# Editing a minibinder against a DinB family protein

The binder covers a largely helical surface of a DinB family protein from a Chloroflexota bacterium, where alanines, threonines and leucines lie among charged residues. It is a 93-residue minibinder that meets this surface mainly through its first two helices.

Target sequence: MPYDEPADLIASAEATIDTIALLLGDISEEVGDTPGAWSIAQILNHLLDTERRYFARVRRLRTESQPQMKVMPDADVTRLTALQAWKLFYKLRQRHIRLLRSLKPGEWRRSGTLSPIGKVTIAGIIRHMSAHDAAHTAQIARRLSGRPG

Starting binder: DEEKEFKKDYIKTLKKMYEDLSDFVDFYKSRKVSLETLKKIISLQLKQYVFGYGPDNGSGEDEENFKPLKKILQKAADNGDFDAFEKFFEKLL

Modelled complex:
């Protein structure tokens, strides 16, 4: 069986909030400005912004026939504190997970277009989200370890 | 570009995973994080990489490619022995 079973994809979406909670809960957030690198607050603001995009894409794929979607250029990251961004990301990811749990098995294959990527399904969006989240949680770990970059 | 990021590349995925997992190992070494916490993080990251870099059409190839690595990395985390982790990637890269 492919590793894209609904339960596995949902568990992956949950892993992001579990990982961040472990990273932030075991140590105090470092307040440091490393030139050329994002702060913890900036990383969390980015995750919130991308979560809004992922959630919107999943909702459109569920409710519309073959939606035509577009990868948007990066917008200015909000100026939320790390804690504010984390709380909003957590709340939105919880709603997102509830949506994913409500999908019938066939709905995971509902498709549309995400330019310039091409054809996407709900399952594919969640796979991409999982990889994106993993890269940024590693980035948080790097910042907390005192490494530049 | 994002199109190439959606496509599977086994060697690229392994390199990315190595770099990211090394960041978590460095986090463990540089902080007073428990080995229990690191084990949970490694397990979550392995799950995300196994699920995150597959093709959209549901091939099982990525899971089979990562299965031996998952065992090695999980054992390294369980025992706190990351030399085995580094030696594995040296042979691959």
């Amino acid at each position: 069986m492919p590793y894209d079973e609904p339960a596995d994809l949902i568990a992956s979406a949950e892993a992001t909030i579990d990982t961040i909670a472990l990273l932030l809960g075991d140590i105090s957030e470092e307040v440091g400005d490393t030139p050329g690198a994002w702060s913890i607050a900036q990383i969390l603001n980015h995750l919130l912004d991308t979560e809004r995009r992922y959630f919107a894409r999943v909702r459109r794929l569920r409710t519309e026939s073959q939606p035509q979607m577009k990868v948007m250029p990066d917008a200015d990251v909000t100026r939320l504190t790390a804690l504010q961004a984390w709380k909003l990301f957590y709340k939105l990811r919880q709603r997102h997970i509830r949506l994913l749990r409500s999908l019938k098995p066939g709905e995971w294959r509902r498709s549309g277009t995400l330019s310039p990527i091409g054809k996407v399904t709900i399952a594919g969006i969640i796979r991409h989200m999982s990889a994106h989240d993993a890269a940024h949680t590693a980035q948080i770990a790097r910042r907390l370890s005192g490494r530049p970059g | 570009d994002e199109e190439k990021e959606f496509k599977k590349d086994y060697i690229k995925t392994l390199k990315k995973m190595y770099e990211d997992l090394s960041d978590f190992v460095d986090f463990y070494k540089s902080r007073k994080v428990s080995l229990e916490t690191l084990k949970k993080i490694i397990s979550l990251q392995l799950k995300q990489y196994v699920f995150g870099y597959g093709p959209d059409n549901g091939s099982g190839e990525d899971e089979e490619n990562f299965k031996p690595l998952k065992k090695i990395l999980q054992k390294a985390a369980d025992n706190g022995d990351f030399d085995a982790f580094e030696k594995f990637f040296e042979k691959l890269l």

All structures here are modeled, and every effect on binding is a prediction rather than a measurement. Each trial edits the incumbent, the best design so far. Residues belong to the binder unless marked as the target's.

## Trial 1: Arg31Tyr and Gly52Glu

Arg31, in helix 1, touches target Ile27 and hydrogen-bonds to the backbone of target Leu144. Gly52, in helix 2, grazes target Arg127, Ser130 and Ala131. Predicted target engagement is greatly reduced relative to the starting design, which stays. The variant has no reliable pose, so neither edit can be singled out.

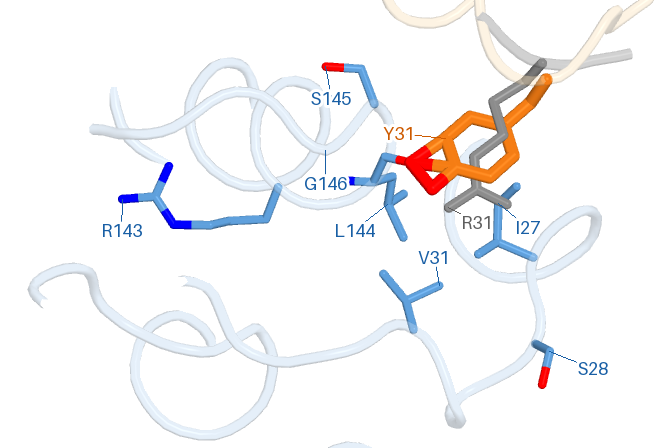
Arg31Tyr near target Ile27 and Leu144, with the old side chain gray, the new one orange and target residues blue. Only one of the repeated predictions is pictured each time, with dashes for its possible hydrogen bonds; the description keeps to bonds found in a majority of the models.

## Trial 2: Phe27His, Tyr53Gln and Gly54Asn

Phe27, in helix 1, rests against target Leu23, Ala141 and Leu144. Tyr53 meets target Ala131, and the Gly54 backbone hydrogen-bonds to target Tyr3. With these edits, the binder likely ranks far below the incumbent. Its placement is uncertain, but polar histidine may suit the leucine patch poorly.

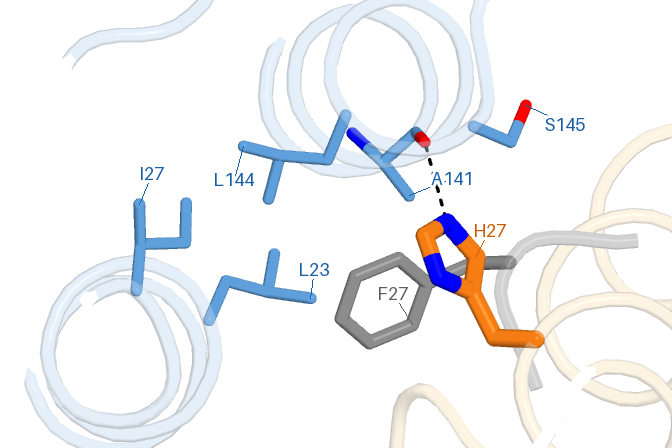
Phe27His beside target Leu23, Ala141 and Leu144.

## Trial 3: Lys16Glu, Arg31Leu and Gln45Tyr

Lys16 brushes target Ala135, Arg31 contacts target Ile27 and Leu144, and Gln45, in helix 2, hydrogen-bonds to target Thr137. The variant is predicted to be a much weaker binder. No dependable complex emerges; one possibility is that tyrosine is too bulky for the glutamine's site.

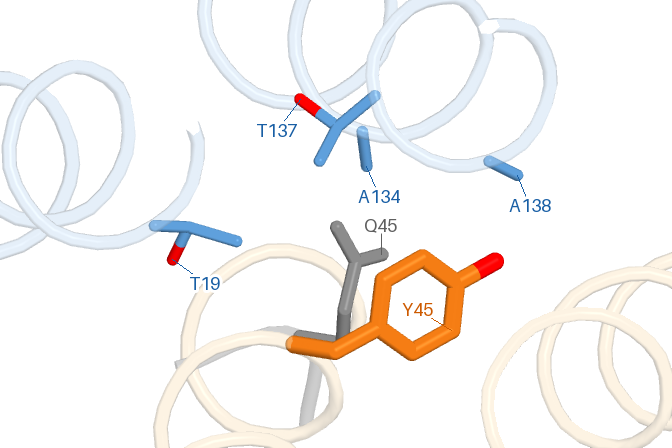
Gln45Tyr near target Ala134 and Thr137.

## Trial 4: Phe6Met, Asp23Phe and Asp56Glu

In helix 1, Phe6 touches target Ile117 and His128, and Asp23 forms a salt bridge with target Arg142. Loop residue Asp56 skims target Arg127. The expected effect on affinity is detrimental. The pose is unresolved, though phenylalanine cannot keep the salt bridge, which may contribute.

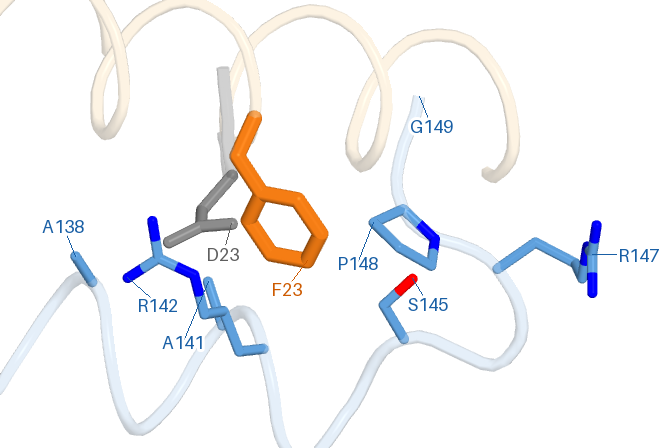
Asp23Phe beside target Arg142 and Arg147.

## Trial 5: Glu3Leu, Phe24Ser and Pro55Glu

Phe24, in helix 1, lies against target Thr19, Leu23, Thr137, Ala138 and Ala141. Glu3 makes no lasting contact, and Pro55 grazes target Tyr3. Modeled engagement falls far below the incumbent's. No clear pose results, plausibly because serine cannot cover the patch that the ring occupies.

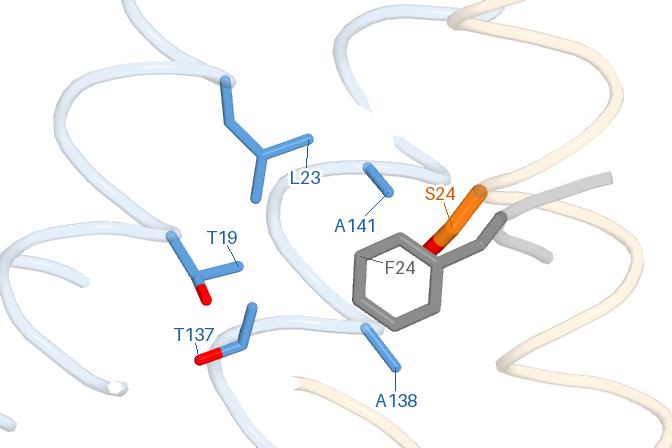
Phe24Ser among target Thr19, Leu23, Thr137 and Ala141.

## Trial 6: Glu2Lys and Arg31Lys

Glu2 has no stable target partner, while Arg31 meets target Ile27 and Leu144. With both edits, the binder likely ranks alongside the incumbent, which is retained. The pose shifts and neither lysine holds a contact, suggesting that the arginine's contacts are dispensable here.

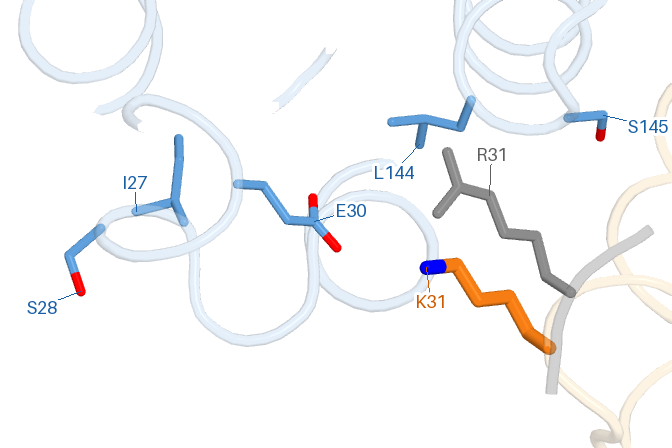
Arg31Lys near target Ile27, Glu30 and Leu144.

## Trial 7: Phe6Tyr, Phe24Asn and Gly52Phe

Phe6 touches target Ile117 and His128, Phe24 covers the patch around target Leu23, and Gly52 lies close to target Ser130. The variant is a weaker predicted binder than the incumbent. It cannot be placed reliably; lost packing at position 24 or crowding at 52 could be responsible.

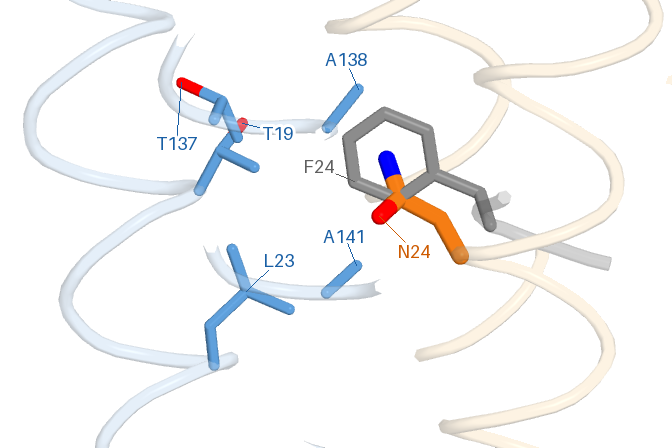
Phe24Asn among target Thr19, Leu23 and Ala138.

## Trial 8: Asp20Glu and Phe24Asn

Asp20 and Phe24, one helical turn apart, both touch target Ala138. The computed effect on affinity is strongly detrimental. The pose is again uncertain. Every polar replacement of Phe24 accompanies a loss, which suggests a need for its ring, although none is tested alone.

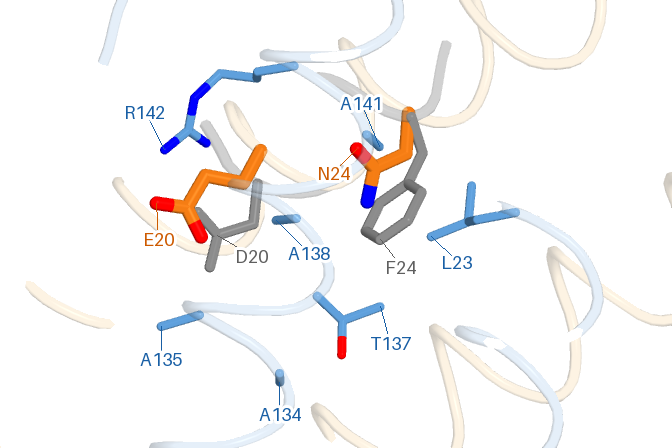
Phe24Asn and Asp20Glu near target Leu23, Ala138 and Arg142.

## Trial 9: Val50Ile and Glu63Asn

Val50, in helix 2, and loop residue Glu63 both lean on target Tyr3. Predicted engagement is comparable to that of the incumbent, which stays. In a shifted pose, Ile50 keeps the contact and Asn63 loses it. Isoleucine probably serves much as valine does.

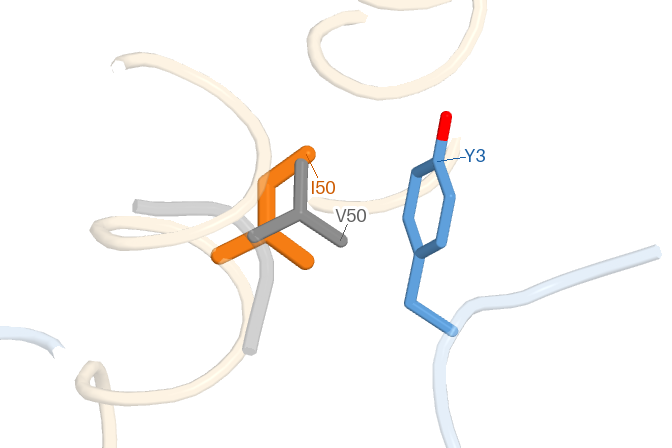
Val50Ile beside target Tyr3.

## Trial 10: Val33Asn and Gly52Glu

Loop residue Val33 touches target Asp26, and Gly52 skims target Arg127, Ser130 and Ala131. With these edits, the binder likely ranks below the incumbent. There is no trustworthy pose, but all variants enlarging Gly52 fare poorly, hinting at limited room there.

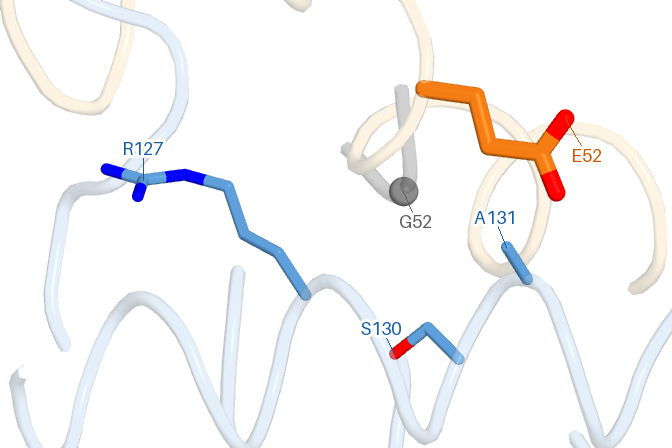
Gly52Glu, laid onto the earlier design's pose, near target Arg127, Ser130 and Ala131.

## Trial 11: Leu44Asn, Lys67Thr and Lys71Glu

Leu44, in helix 2, sits against target Ala15, Asp18 and Thr19, while the two helix 3 lysines have no regular target contact. The variant is predicted to be a stronger binder and becomes the incumbent.

The pose shifts, and Phe51 leaves target Asp8. Asn44 still touches target Ala15 and adds a hydrogen bond to target Thr19. An amide may suit this partly polar spot better than leucine, though the helix 3 charge changes could also matter.

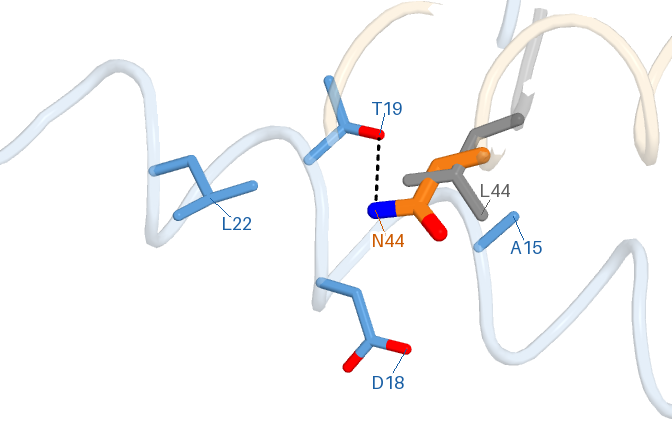
Leu44Asn beside target Ala15, Asp18 and Thr19.

## Trial 12: Lys40Phe and Lys47Tyr

In the incumbent's helix 2, Lys40 grazes target Leu22 and Lys47 rests on target Ala15. The expected effect on affinity is severely detrimental. No convincing pose remains. Rigid rings may fit poorly where flexible lysines lie, or the lost charges may matter.

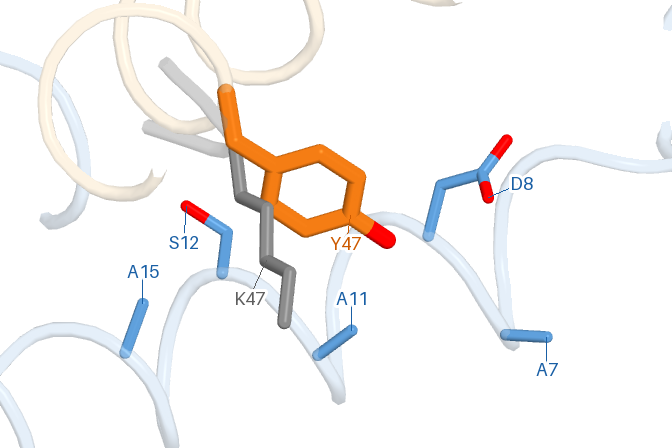
Lys47Tyr near target Asp8, Ala11 and Ala15.

## Trial 13: Ile41Leu, Val50Tyr and Phe51Leu

Along helix 2, Ile41 touches target Leu22, Val50 now meets target Leu9, and Phe51 brushes target Asp4. Predicted engagement improves relative to the incumbent, and all three edits are carried forward.

In a shifted pose, Leu41 reaches target Thr19, Leu22 and Leu23, Leu51 settles on target Asp8 and Leu9, and Tyr50 has no persistent contact. Tyr49 gains target Ala134, while Phe27 loses target Ala141. The two leucines may fit the surface more closely, but no edit is isolated.

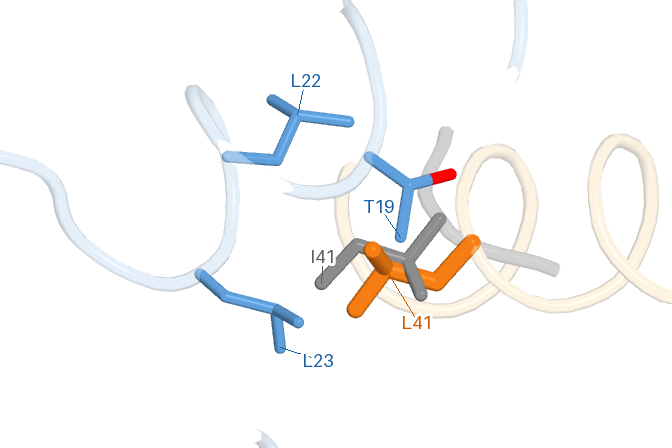
Ile41Leu beside target Thr19, Leu22 and Leu23.

## Trial 14: Thr37Glu and Pro55Ala

Thr37, in helix 2, touches target Leu22, and loop residue Pro55 now lacks a stable contact. With these edits, the binder likely ranks below the incumbent. Glu37 keeps target Leu22 and Ala55 reaches target His128, but Ser30, Lys40 and Gln48 lose packing against target Ser145, Leu22 and Ser12, respectively. These losses may outweigh the gain.

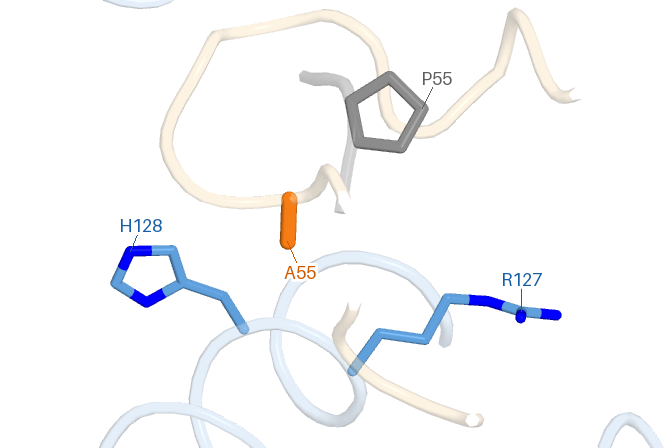
Pro55Ala near target Arg127 and His128, with the old binder laid onto the new pose.

## Trial 15: Thr37Glu, Leu38Ala and Tyr49Ile

In helix 2, Thr37 meets target Leu22, Tyr49 meets target Ala134, and Leu38 has no consistent target partner. The variant is modeled as a weaker binder. Glu37 retains its contact, but Ile49 only skims target Ala134. Asn44 loses its hydrogen bond to target Thr19 and Gln48 loses some packing, which new hydrogen bonds from Lys32 and Gln48 apparently do not offset.

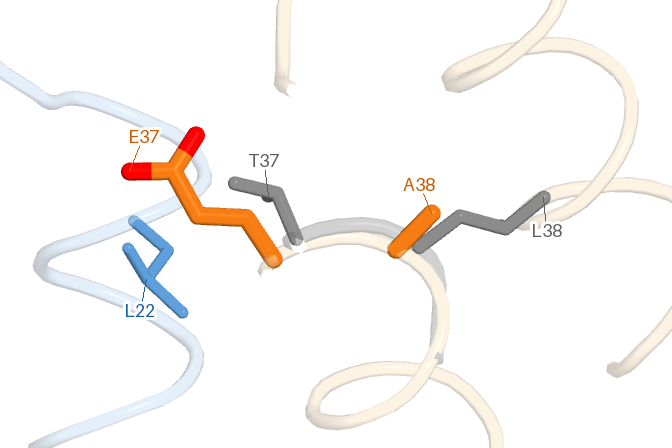
Thr37Glu and Leu38Ala near target Leu22.

## Trial 16: Asp1Lys, Glu3Val and Asn44Arg

In the incumbent, Asn44 touches target Ala15 and hydrogen-bonds to target Asp18 and Thr19. Asp1 and Glu3 make no lasting contacts. The predicted effect on affinity is detrimental.

Arg44 forms a salt bridge with target Asp18 and keeps its other partners. Despite gains elsewhere, nearby Lys40 and Leu41 lose target Leu22 and Leu23, respectively, so the long side chain may disturb neighboring packing.

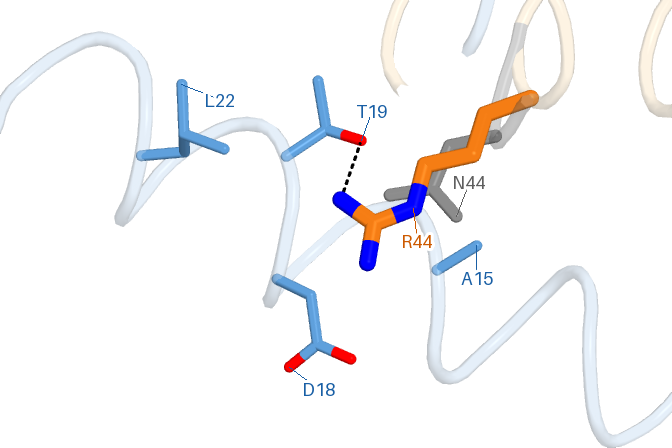
Asn44Arg beside target Ala15, Asp18 and Thr19.

## Trial 17: Ile11Lys, Thr37Glu and Pro55Ala

Thr37 lies on target Leu22; neither Pro55 nor Ile11, in helix 1, steadily touches the target. Computed engagement is reduced relative to the incumbent.

Glu37 keeps its contact, and Ala55 grazes target Met1 and Asp4. Some contacts appear elsewhere, but Lys40, Leu41 and Gln48 each lose one. All three Thr37Glu variants decline, so glutamate may be unsuitable beside target Leu22, though other edits always accompany it.

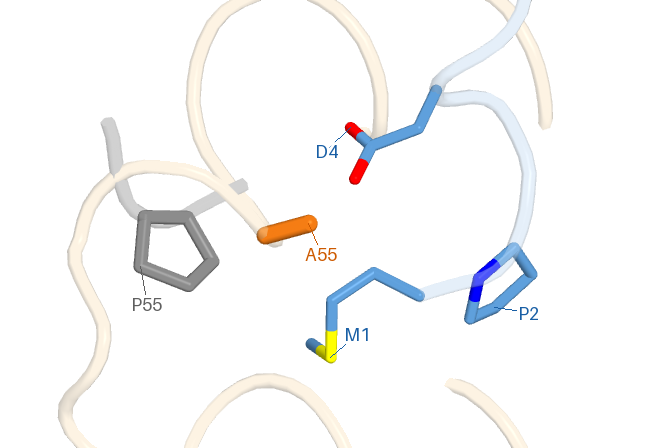
Pro55Ala near target Met1, Pro2 and Asp4.

## Trial 18: Lys70Leu and Glu86Gly

Lys70, in helix 3, and Glu86, in helix 4, have no sustained target contact. With these edits, the binder likely ranks above the incumbent, and both are kept. Neither new residue engages the target steadily. Leu51 gains target Ser12, but the contacts do not clearly explain the improvement.

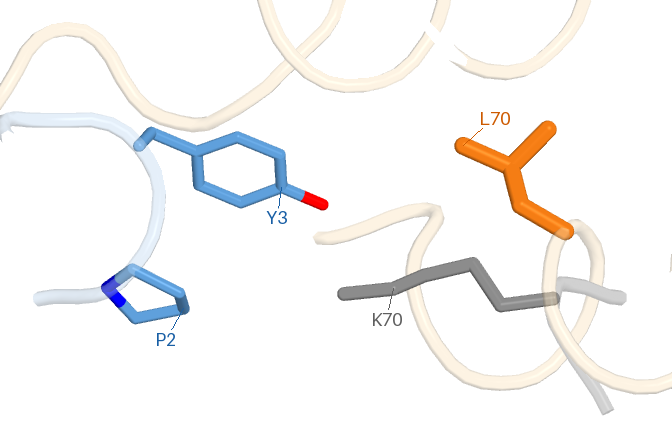
Lys70Leu with target Pro2 and Tyr3.

## The final design

The best design carries Ile41Leu, Leu44Asn, Val50Tyr, Phe51Leu, Lys67Thr, Lys70Leu, Lys71Glu and Glu86Gly. It is predicted to bind far better than the starting design, with a confidently modeled interface.

Final binder: DEEKEFKKDYIKTLKKMYEDLSDFVDFYKSRKVSLETLKKLISNQLKQYYLGYGPDNGSGEDEENFTPLLEILQKAADNGDFDAFGKFFEKLL

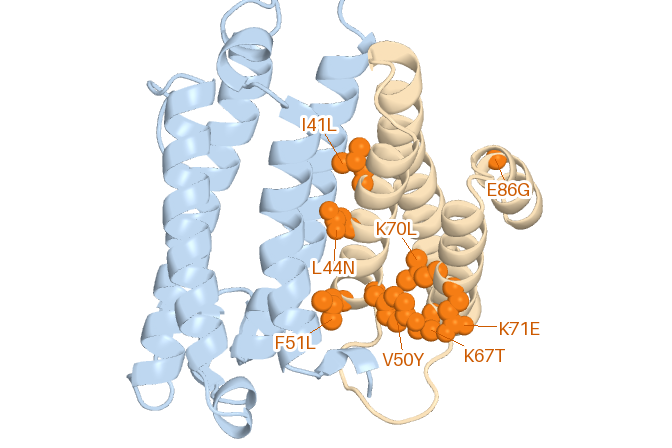
The final complex, with the target pale blue, the binder pale orange and side chains that differ from the start as orange spheres.

## What this target wants from a binder

The predictions favor a nonpolar center, with Phe24, Phe27 and Leu41 surrounding target Leu23 and the two rings extending to target Ala141. Farther along helix 2, they favor a design with leucine at 51, against target Tyr3, Asp8, Leu9 and Ser12, and tyrosines at 49 and 53, on target Ala134 and Ala131.

Polar partners complete the modeled interface. Asp23 pairs with target Arg142, while the amides of Asn44, Gln45 and Gln48 hydrogen-bond to target Thr19, Thr137 and Thr16, respectively. Position 31 appears to accept arginine or lysine, and position 50 valine, isoleucine or tyrosine.

The predictions disfavor variants with polar replacements at 24 or 27, aromatic rings at 23, 40, 45 or 47, glutamate at 37, arginine at 44, or a large side chain at 52. Because every trial combines edits, each of these preferences remains an inference.